# Designing a minibinder against SecB

On the protein export chaperone SecB, two strands offer backbone hydrogen bonds beside a patch of hydrophobic side chains, with polar loops and a helix around the rim. This is the surface our 63-residue minibinder covers.

SecB target: MEEVYKSDFRLDNYLIKESSLKIKGEIGKDNTLSISINPSGIKRKDKFTLTIELEVKDKEGLFHAKLIIDAYFLFRESIPMERLGAFFTMNAPAIIFPYIRGYISMLTSLSGCGTVLLPTLNLTDLGKELAQNIKEVKE

Starting binder: QNYPDNFAPLILLFRGEDREPYQLVIFLKYTGDGKWESVDRIVIPADDDEAKHARMARVIREN

Predicted starting complex, target first:
């Protein structure tokens, strides 16, 4: 039997727990948008769940996109904790963020409001925030 | 394009019936606590990366 090559840390699947797009008017050329991203994580044995809450909105209340996503990762329990920290805070966000960008792009494109492309963010700030919001659940 | 950690462009792509695709570029600055807020914006043709980069350079200098 050929041994399948497995990474030490991999995305198993994900779930969009909440998705909403509210449009009350046309986004004008003078509009401003802001992004809010709130990450958290839960470690259970050989599983890591990354939760990201994202909001994109304008100040006039004409556009509001919201997304809550759970990303489920698997890893080998034998991996030293110092390496796991980087996987949780750096690799997990880097793996799931393209899915978030794609979802928002698809949602906005298909909704007729023009395509919103989330920026390629430097994930270092996200990882630092995430590191303070990880908890371990013993089973 | 690598920008400083606390700046990023948000792009809205539009396609008009009678015109070339264009982009509204909203330049964001990180303000802490997971938030990026707009500090500038421009409207340019969808493929005008030079204008986008030039404006970002100015945004970084001034903010």
């Amino acid at each position: 039997m050929e041994e399948v090559y497995k990474s030490d840390f991999r995305l198993d699947n994900y779930l969009i727990k909440e998705s909403s797009l509210k449009i009350k008017g046309e986004i004008g050329k003078d509009n401003t948008l802001s992004i809010s991203i709130n990450p958290s994580g839960i470690k259970r044995k050989d599983k890591f769940t990354l939760t990201i809450e994202l909001e994109v909105k304008d100040k006039e209340g004409l556009f509001h996109a919201k997304l809550i996503i759970d990303a489920y990762f698997l890893f080998r329990e034998s991996i030293p904790m110092e390496r796991l920290g980087a996987f949780f805070t750096m690799n997990a966000p880097a793996i799931i963020f393209p899915y978030i960008r794609g979802y928002i792009s698809m949602l906005t494109s298909l909704s007729g409001c023009g395509t919103v492309l989330l920026p390629t963010l430097n994930l270092t700030d996200l990882g630092k925030e995430l590191a303070q919001n990880i908890k371990e659940v013993k089973e | 394009q690598n920008y400083p950690d606390n700046f990023a462009p948000l792009i809205l792509l539009f396609r008009g019936e009678d015109r070339e695709p264009y982009q509204l570029v909203i330049f964001l600055k990180y303000t802490g606590d997971g938030k990026w807020e707009s500090v500038d914006r421009i409207v340019i043709p969808a493929d005008d990366d030079e204008a986008k980069h030039a404006r970002m350079a100015r945004v970084i200098r001034e903010n």

All structures and binding changes here are computed predictions, not measurements. Each mutant is built on and compared with the template, the best design so far. Substitutions are always in the binder, and target residues are marked as SecB's.

1. What do p.Ile11Ser and p.Ser38Lys do together? They are expected to hurt. In the template, Ile11 pairs backbones with SecB Leu117 and rests against it, while Ser38 touches SecB Thr32. The mutant cannot be placed reliably, so lost hydrophobic packing is only a possible cause.

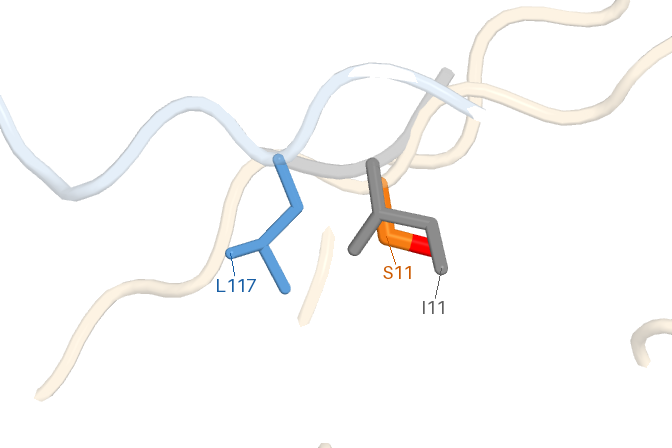
p.Ile11Ser overlaid on the template's pose near SecB Leu117, with the old side chain gray, the new one orange and target residues blue. These views use one predicted model apiece and draw its polar contacts as dashes; some don't hold up in repeat predictions, and the text doesn't count them.

2. Does p.Leu13Asn make a difference? The modelled interaction stays about the same, and the template stands. Both residues hydrogen-bond to SecB Thr115 through the backbone, which may explain why a polar side chain is tolerated.

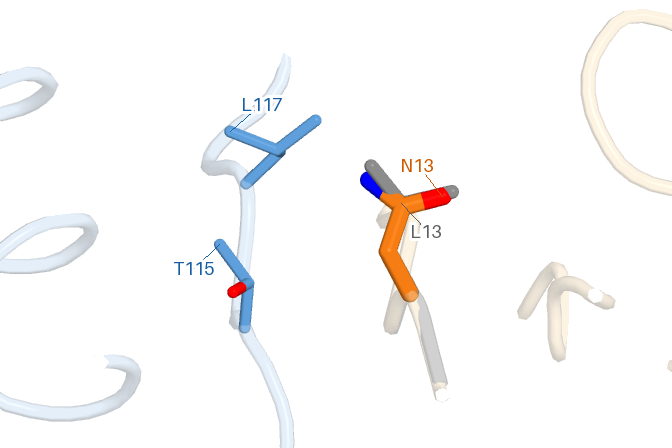
p.Leu13Asn beside SecB Thr115 and Leu117.

3. What about p.Leu12Ile, next door in the first strand? This mutant is far more likely to bind, by the model, and becomes the template. Leu12 lies against SecB Leu33, whereas Ile12 meets SecB Ile27, Gly114 and Val116. Binder Leu10 and Trp36 also gain packing, though Arg41 loses its salt bridge to SecB Asp30. Isoleucine branches close to the backbone, a shape that favors strands and probably fits this hydrophobic patch better.

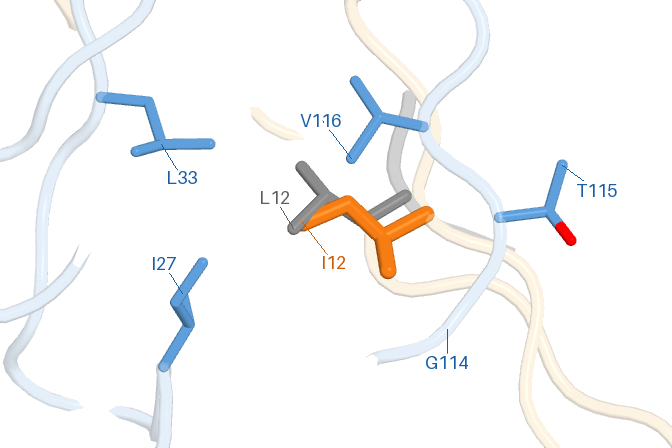
p.Leu12Ile among SecB Ile27, Leu33, Gly114 and Val116.

4. How do p.Pro9Val and p.Trp36Ile fare? The modelled interaction gets much weaker. Pro9 only grazes SecB Pro119, but Trp36, in the third strand, covers SecB Ile35, Ile37 and Leu121. Losing that broad ring is the likelier cause, although the substitutions come together and yield no dependable pose.

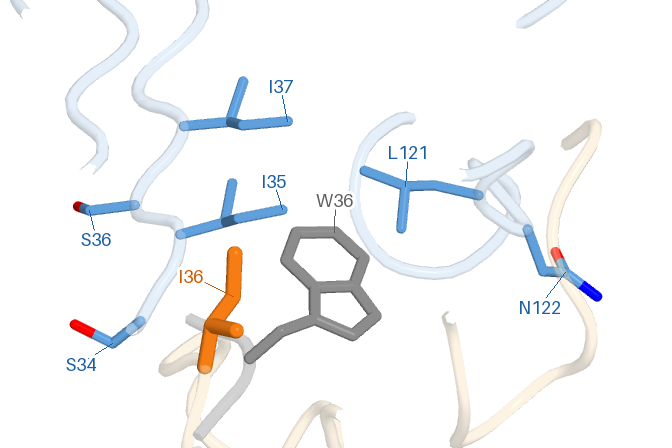
p.Trp36Ile overlaid on the template's pose near SecB Ile35, Ile37 and Leu121.

5. What happens with p.Lys35Phe? Binding becomes less likely, by the model. The ring settles on SecB Ser36, which lysine only brushes, but binder Ile12 loses touch with SecB Gly114 and Val116. That loss may outweigh the local gain.

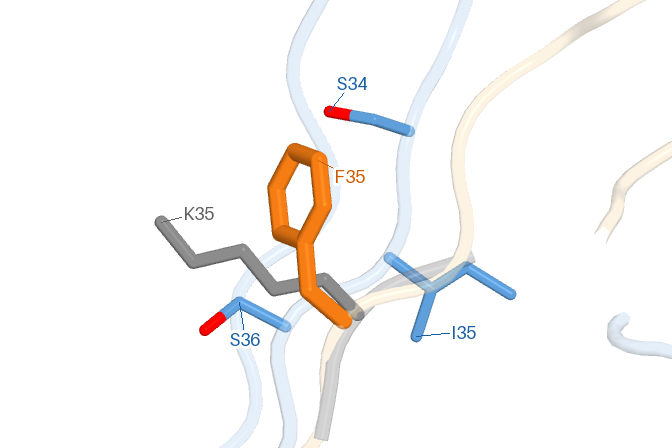
p.Lys35Phe beside SecB Ser34, Ile35 and Ser36.

6. And p.Gln1Arg with p.Ile26Phe and p.Asp33Pro? The trio is expected to help, and all three enter the template. In the second strand, the larger Phe26 keeps isoleucine's contact with SecB Leu33 and also reaches SecB Ile27. Pro33 leans on SecB Glu129, replacing a loop aspartate whose like charge may have been unwelcome. Position 1 makes no lasting contact either way. The credit cannot be divided among them.

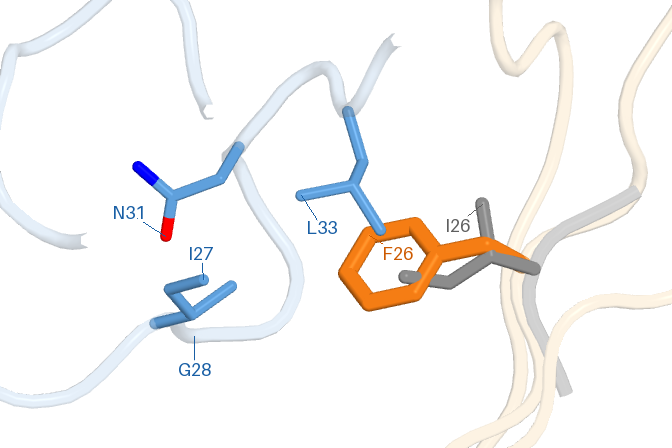
p.Ile26Phe near SecB Ile27, Asn31 and Leu33.

7. Where do p.Asp5Glu, p.Ile12Leu and p.Pro33Asp lead? To a much weaker modelled interaction, with no trustworthy pose. The template's Asp5 hydrogen-bonds to SecB Asn122, Ile12 sits on SecB Gly114 and Val116, and Pro33 meets SecB Glu129. Undoing the substitution from mutant 3 plausibly explains much of the drop.

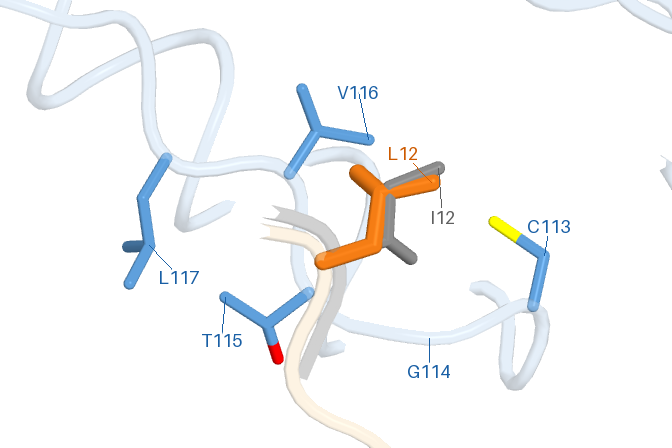
p.Ile12Leu overlaid on the template's pose near SecB Gly114 and Val116.

8. What comes of p.Leu10Tyr, p.Ile11Pro and p.Lys35Ala? They are expected to hurt badly, and the binder's placement becomes uncertain. Leu10 nestles among SecB Leu33, Ile35, Val116 and Pro119, where tyrosine may be too bulky or polar. Proline lacks a backbone NH, so it could disrupt position 11's pairing with SecB Leu117. Alanine also removes the side chain lying on SecB Ser36.

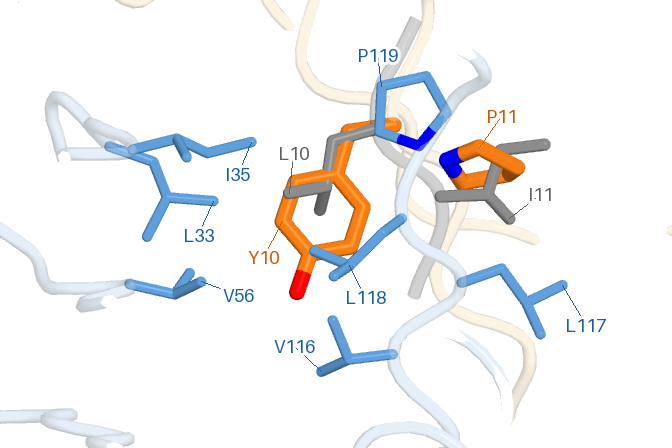
p.Leu10Tyr and p.Ile11Pro overlaid on the template's pose near SecB Leu33, Val116 and Leu117.

9. What is the effect of p.Arg19Gly and p.Tyr30Lys? The modelled interaction gets stronger, and both are carried forward. Tyr30, in the second strand, hydrogen-bonds to SecB Asp125, while Lys30 forms a salt bridge with it. Neither residue at position 19 holds a target contact, so charge pairing is the likelier explanation, though it is not tested alone.

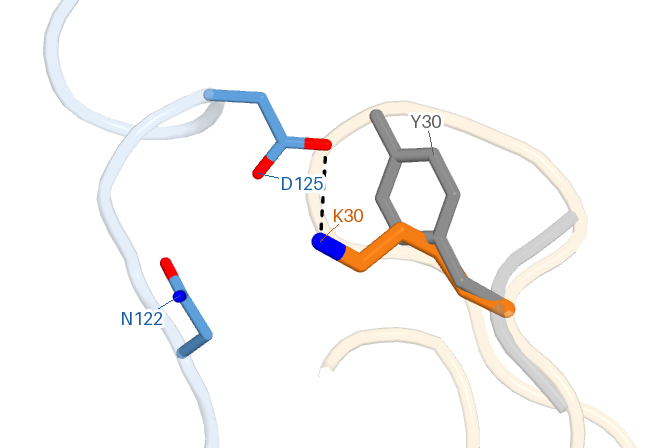
p.Tyr30Lys beside SecB Asn122 and Asp125.

10. Do p.Ile11Val, p.Gly34Ala and p.Arg58Lys shift anything? The mutant is about as likely to bind, by the model, and is not kept. Val11 preserves the contacts with SecB Leu117, and helix position 58 stays off the interface. Ala34 adds packing against SecB Ile37 and Leu126, perhaps offset by hydrogen bonds lost from binder Lys35 and Arg41.

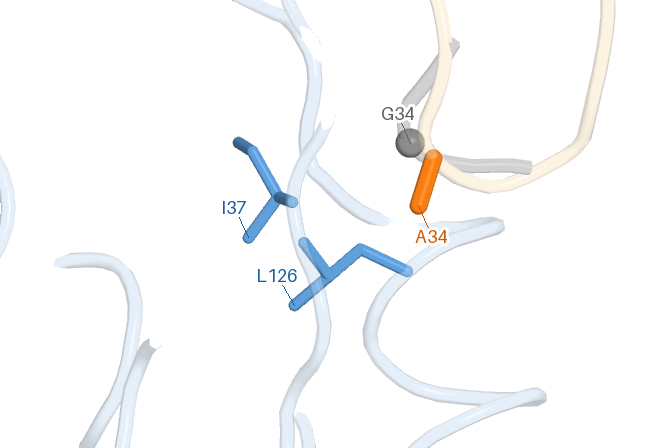
p.Gly34Ala beside SecB Ile37 and Leu126.

11. How about p.Asp5Glu, p.Ile11Thr and p.Arg41Lys? They are expected neither to help nor to hurt, so the template remains. Each replacement does much the same job as before: Glu5 bonds to SecB Asn122, Thr11 pairs with SecB Leu117, and Lys41 bonds to the backbone of SecB Lys29 and Asn31. This makes Glu5 a less likely culprit in mutant 7.

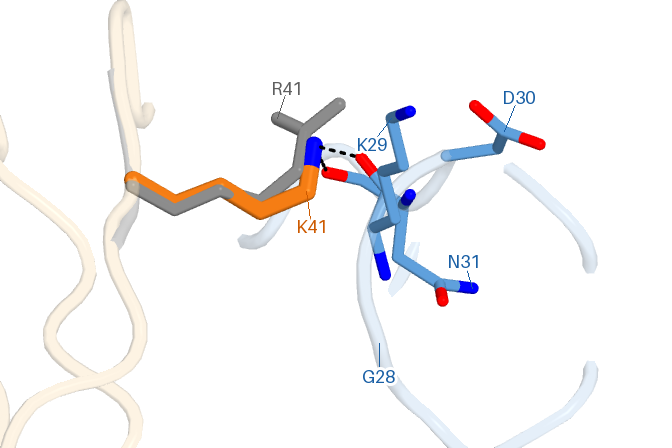
p.Arg41Lys along SecB Gly28, Lys29, Asp30 and Asn31.

12. What does p.Gly34Ile do alone? It leaves the modelled interaction essentially unchanged, and glycine stays. This loop residue keeps its backbone bond to SecB Ile37 and now also presses on SecB Ile37, Asn38 and Glu129. Binder Lys35, however, lets go of SecB Ser36 and Asn38, suggesting an even trade.

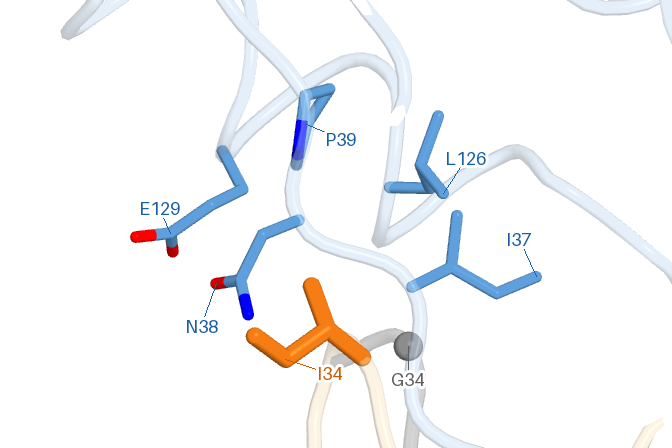
p.Gly34Ile near SecB Ile37, Asn38 and Glu129.

13. What follows from p.Leu10Phe, p.Leu13Ser and p.Leu24Phe? By the model, binding is far less likely. Phe10 retains leucine's partners and adds SecB Val56 and Leu118. Ser13 keeps its backbone bond but no longer touches SecB Leu117, and position 24 still only skims SecB Ile27. Binder Arg41 also releases SecB Asn31. Crowding by Phe10 is possible, but the contacts do not clearly explain so large a drop.

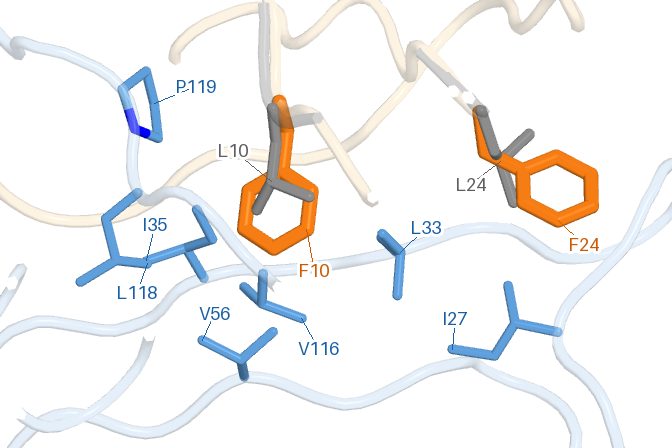
p.Leu10Phe and p.Leu24Phe with SecB Ile27, Leu33, Val56 and Leu118.

14. How do p.Leu10Tyr, p.Pro33Thr and p.Trp36Phe play out? The modelled interaction weakens sharply, and no reliable pose emerges. Pro33 makes only glancing contact in this template, so suspicion falls on the other two. Tyrosine again replaces Leu10 in its hydrophobic pocket, and phenylalanine offers SecB Ile35 and Leu121 a smaller ring than Trp36.

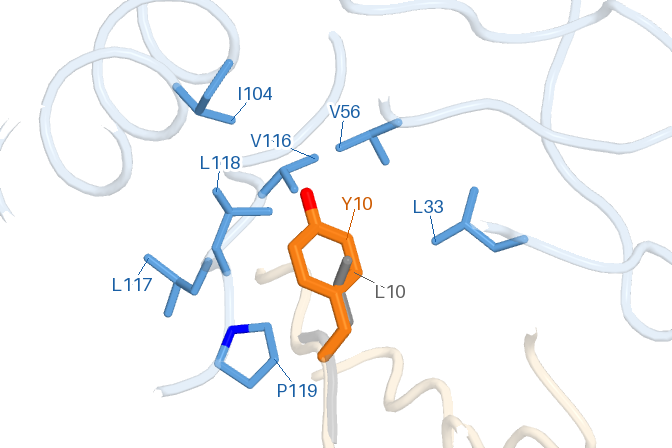
p.Leu10Tyr overlaid on the template's pose among SecB Leu33, Val56, Val116 and Pro119.

15. What of p.Leu13Ile, p.Gly34Tyr and p.Ser38Met? Together they are expected to hurt greatly. Ile13 keeps leucine's contacts, while Tyr34 spreads over SecB Ile37, Asn38, Pro39 and Glu129 and bonds to SecB Asn133. Met38 touches SecB Thr32 and retains backbone pairing, but loses serine's side-chain hydrogen bond to SecB Leu33. That loss, along with binder Lys35's lost contacts, may contribute.

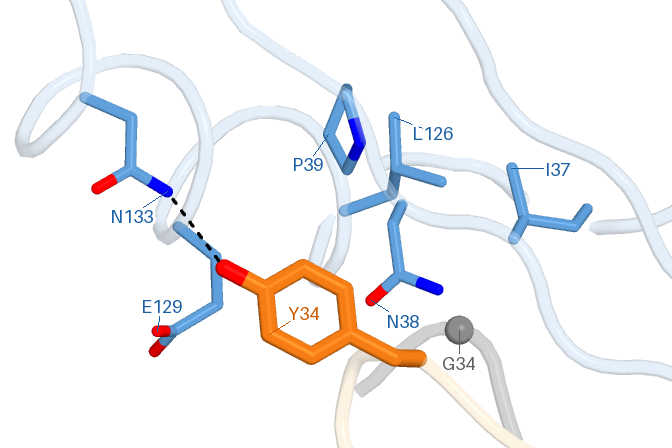
p.Gly34Tyr near SecB Ile37, Pro39, Glu129 and Asn133.

16. What happens when p.Leu10Thr joins p.Gly34Leu? The mutant is much less likely to bind, by the model. The smaller, polar Thr10 holds on to SecB Leu33 and Pro119 but loses SecB Ile35 and Val116. Leu34 adds packing against the target's helix as Lys35 loses its contacts. Since a similar trade is neutral in mutant 12, an underfilled pocket at position 10 seems the better explanation.

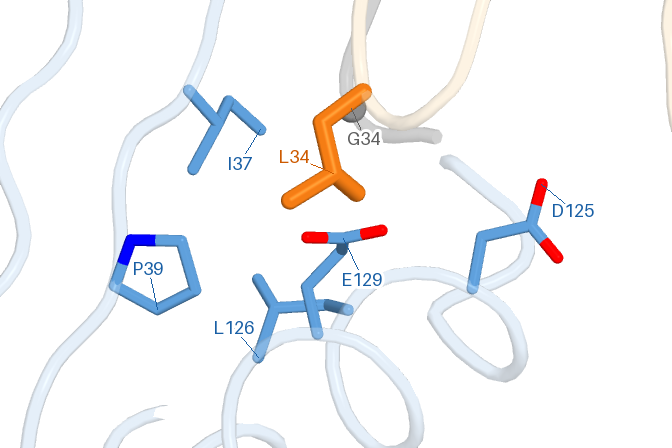
p.Gly34Leu near SecB Ile37, Asp125, Leu126 and Glu129.

17. Does p.Lys35Gln change the picture? The modelled interaction holds about level, and lysine stays. Both residues lie on SecB Ser36, and glutamine hydrogen-bonds there instead of to SecB Asn38, apparently a fair exchange.

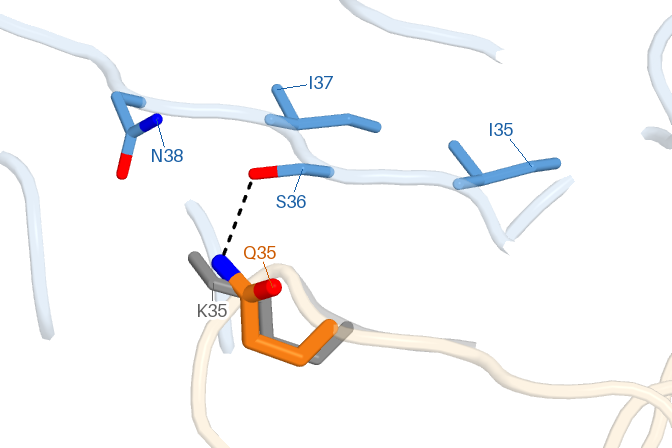
p.Lys35Gln beside SecB Ser36 and Asn38.

The best design overall is mutant 9, carrying p.Gln1Arg, p.Leu12Ile, p.Arg19Gly, p.Ile26Phe, p.Tyr30Lys and p.Asp33Pro. By the model, it is far more likely to bind than the starting binder, and its interface is predicted with confidence.

Final binder: RNYPDNFAPLIILFRGEDGEPYQLVFFLKKTGPGKWESVDRIVIPADDDEAKHARMARVIREN

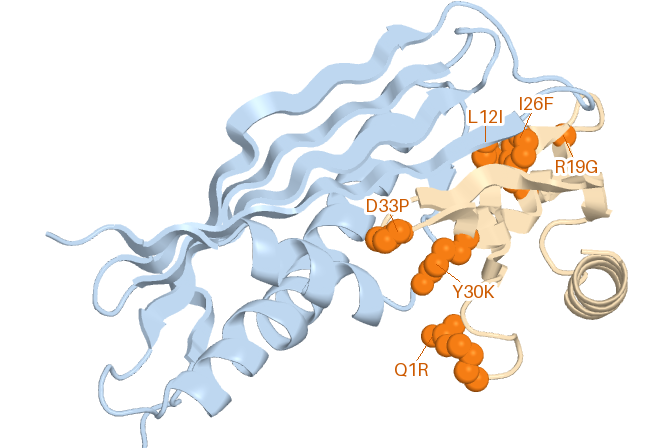
The whole final complex, with SecB pale blue, the binder pale orange and side chains that differ from the start as orange spheres.

So what does SecB want from a binder? The predictions favor backbone pairing along both target strands, through binder positions 11 and 13 on one side and 34, 36 and 38 on the other. Hydrophobic shape appears to matter alongside it. The clearest case is Ile12, with combined substitutions also pointing to a medium-sized leucine at 10, a broad tryptophan at 36 and possibly phenylalanine at 26.

At the rim, they favor lysine at 30 opposite SecB Asp125, and accept either acidic residue at 5, lysine or glutamine at 35, and arginine or lysine at 41. Position 11 tolerates the beta-branched isoleucine, valine and threonine. The predictions argue against phenylalanine at 35 and, less directly, against aromatic or small polar residues at 10, serine or proline at 11, smaller residues at 36 and long ones at 38. Extra bulk at 34 adds contacts but brings no predicted gain.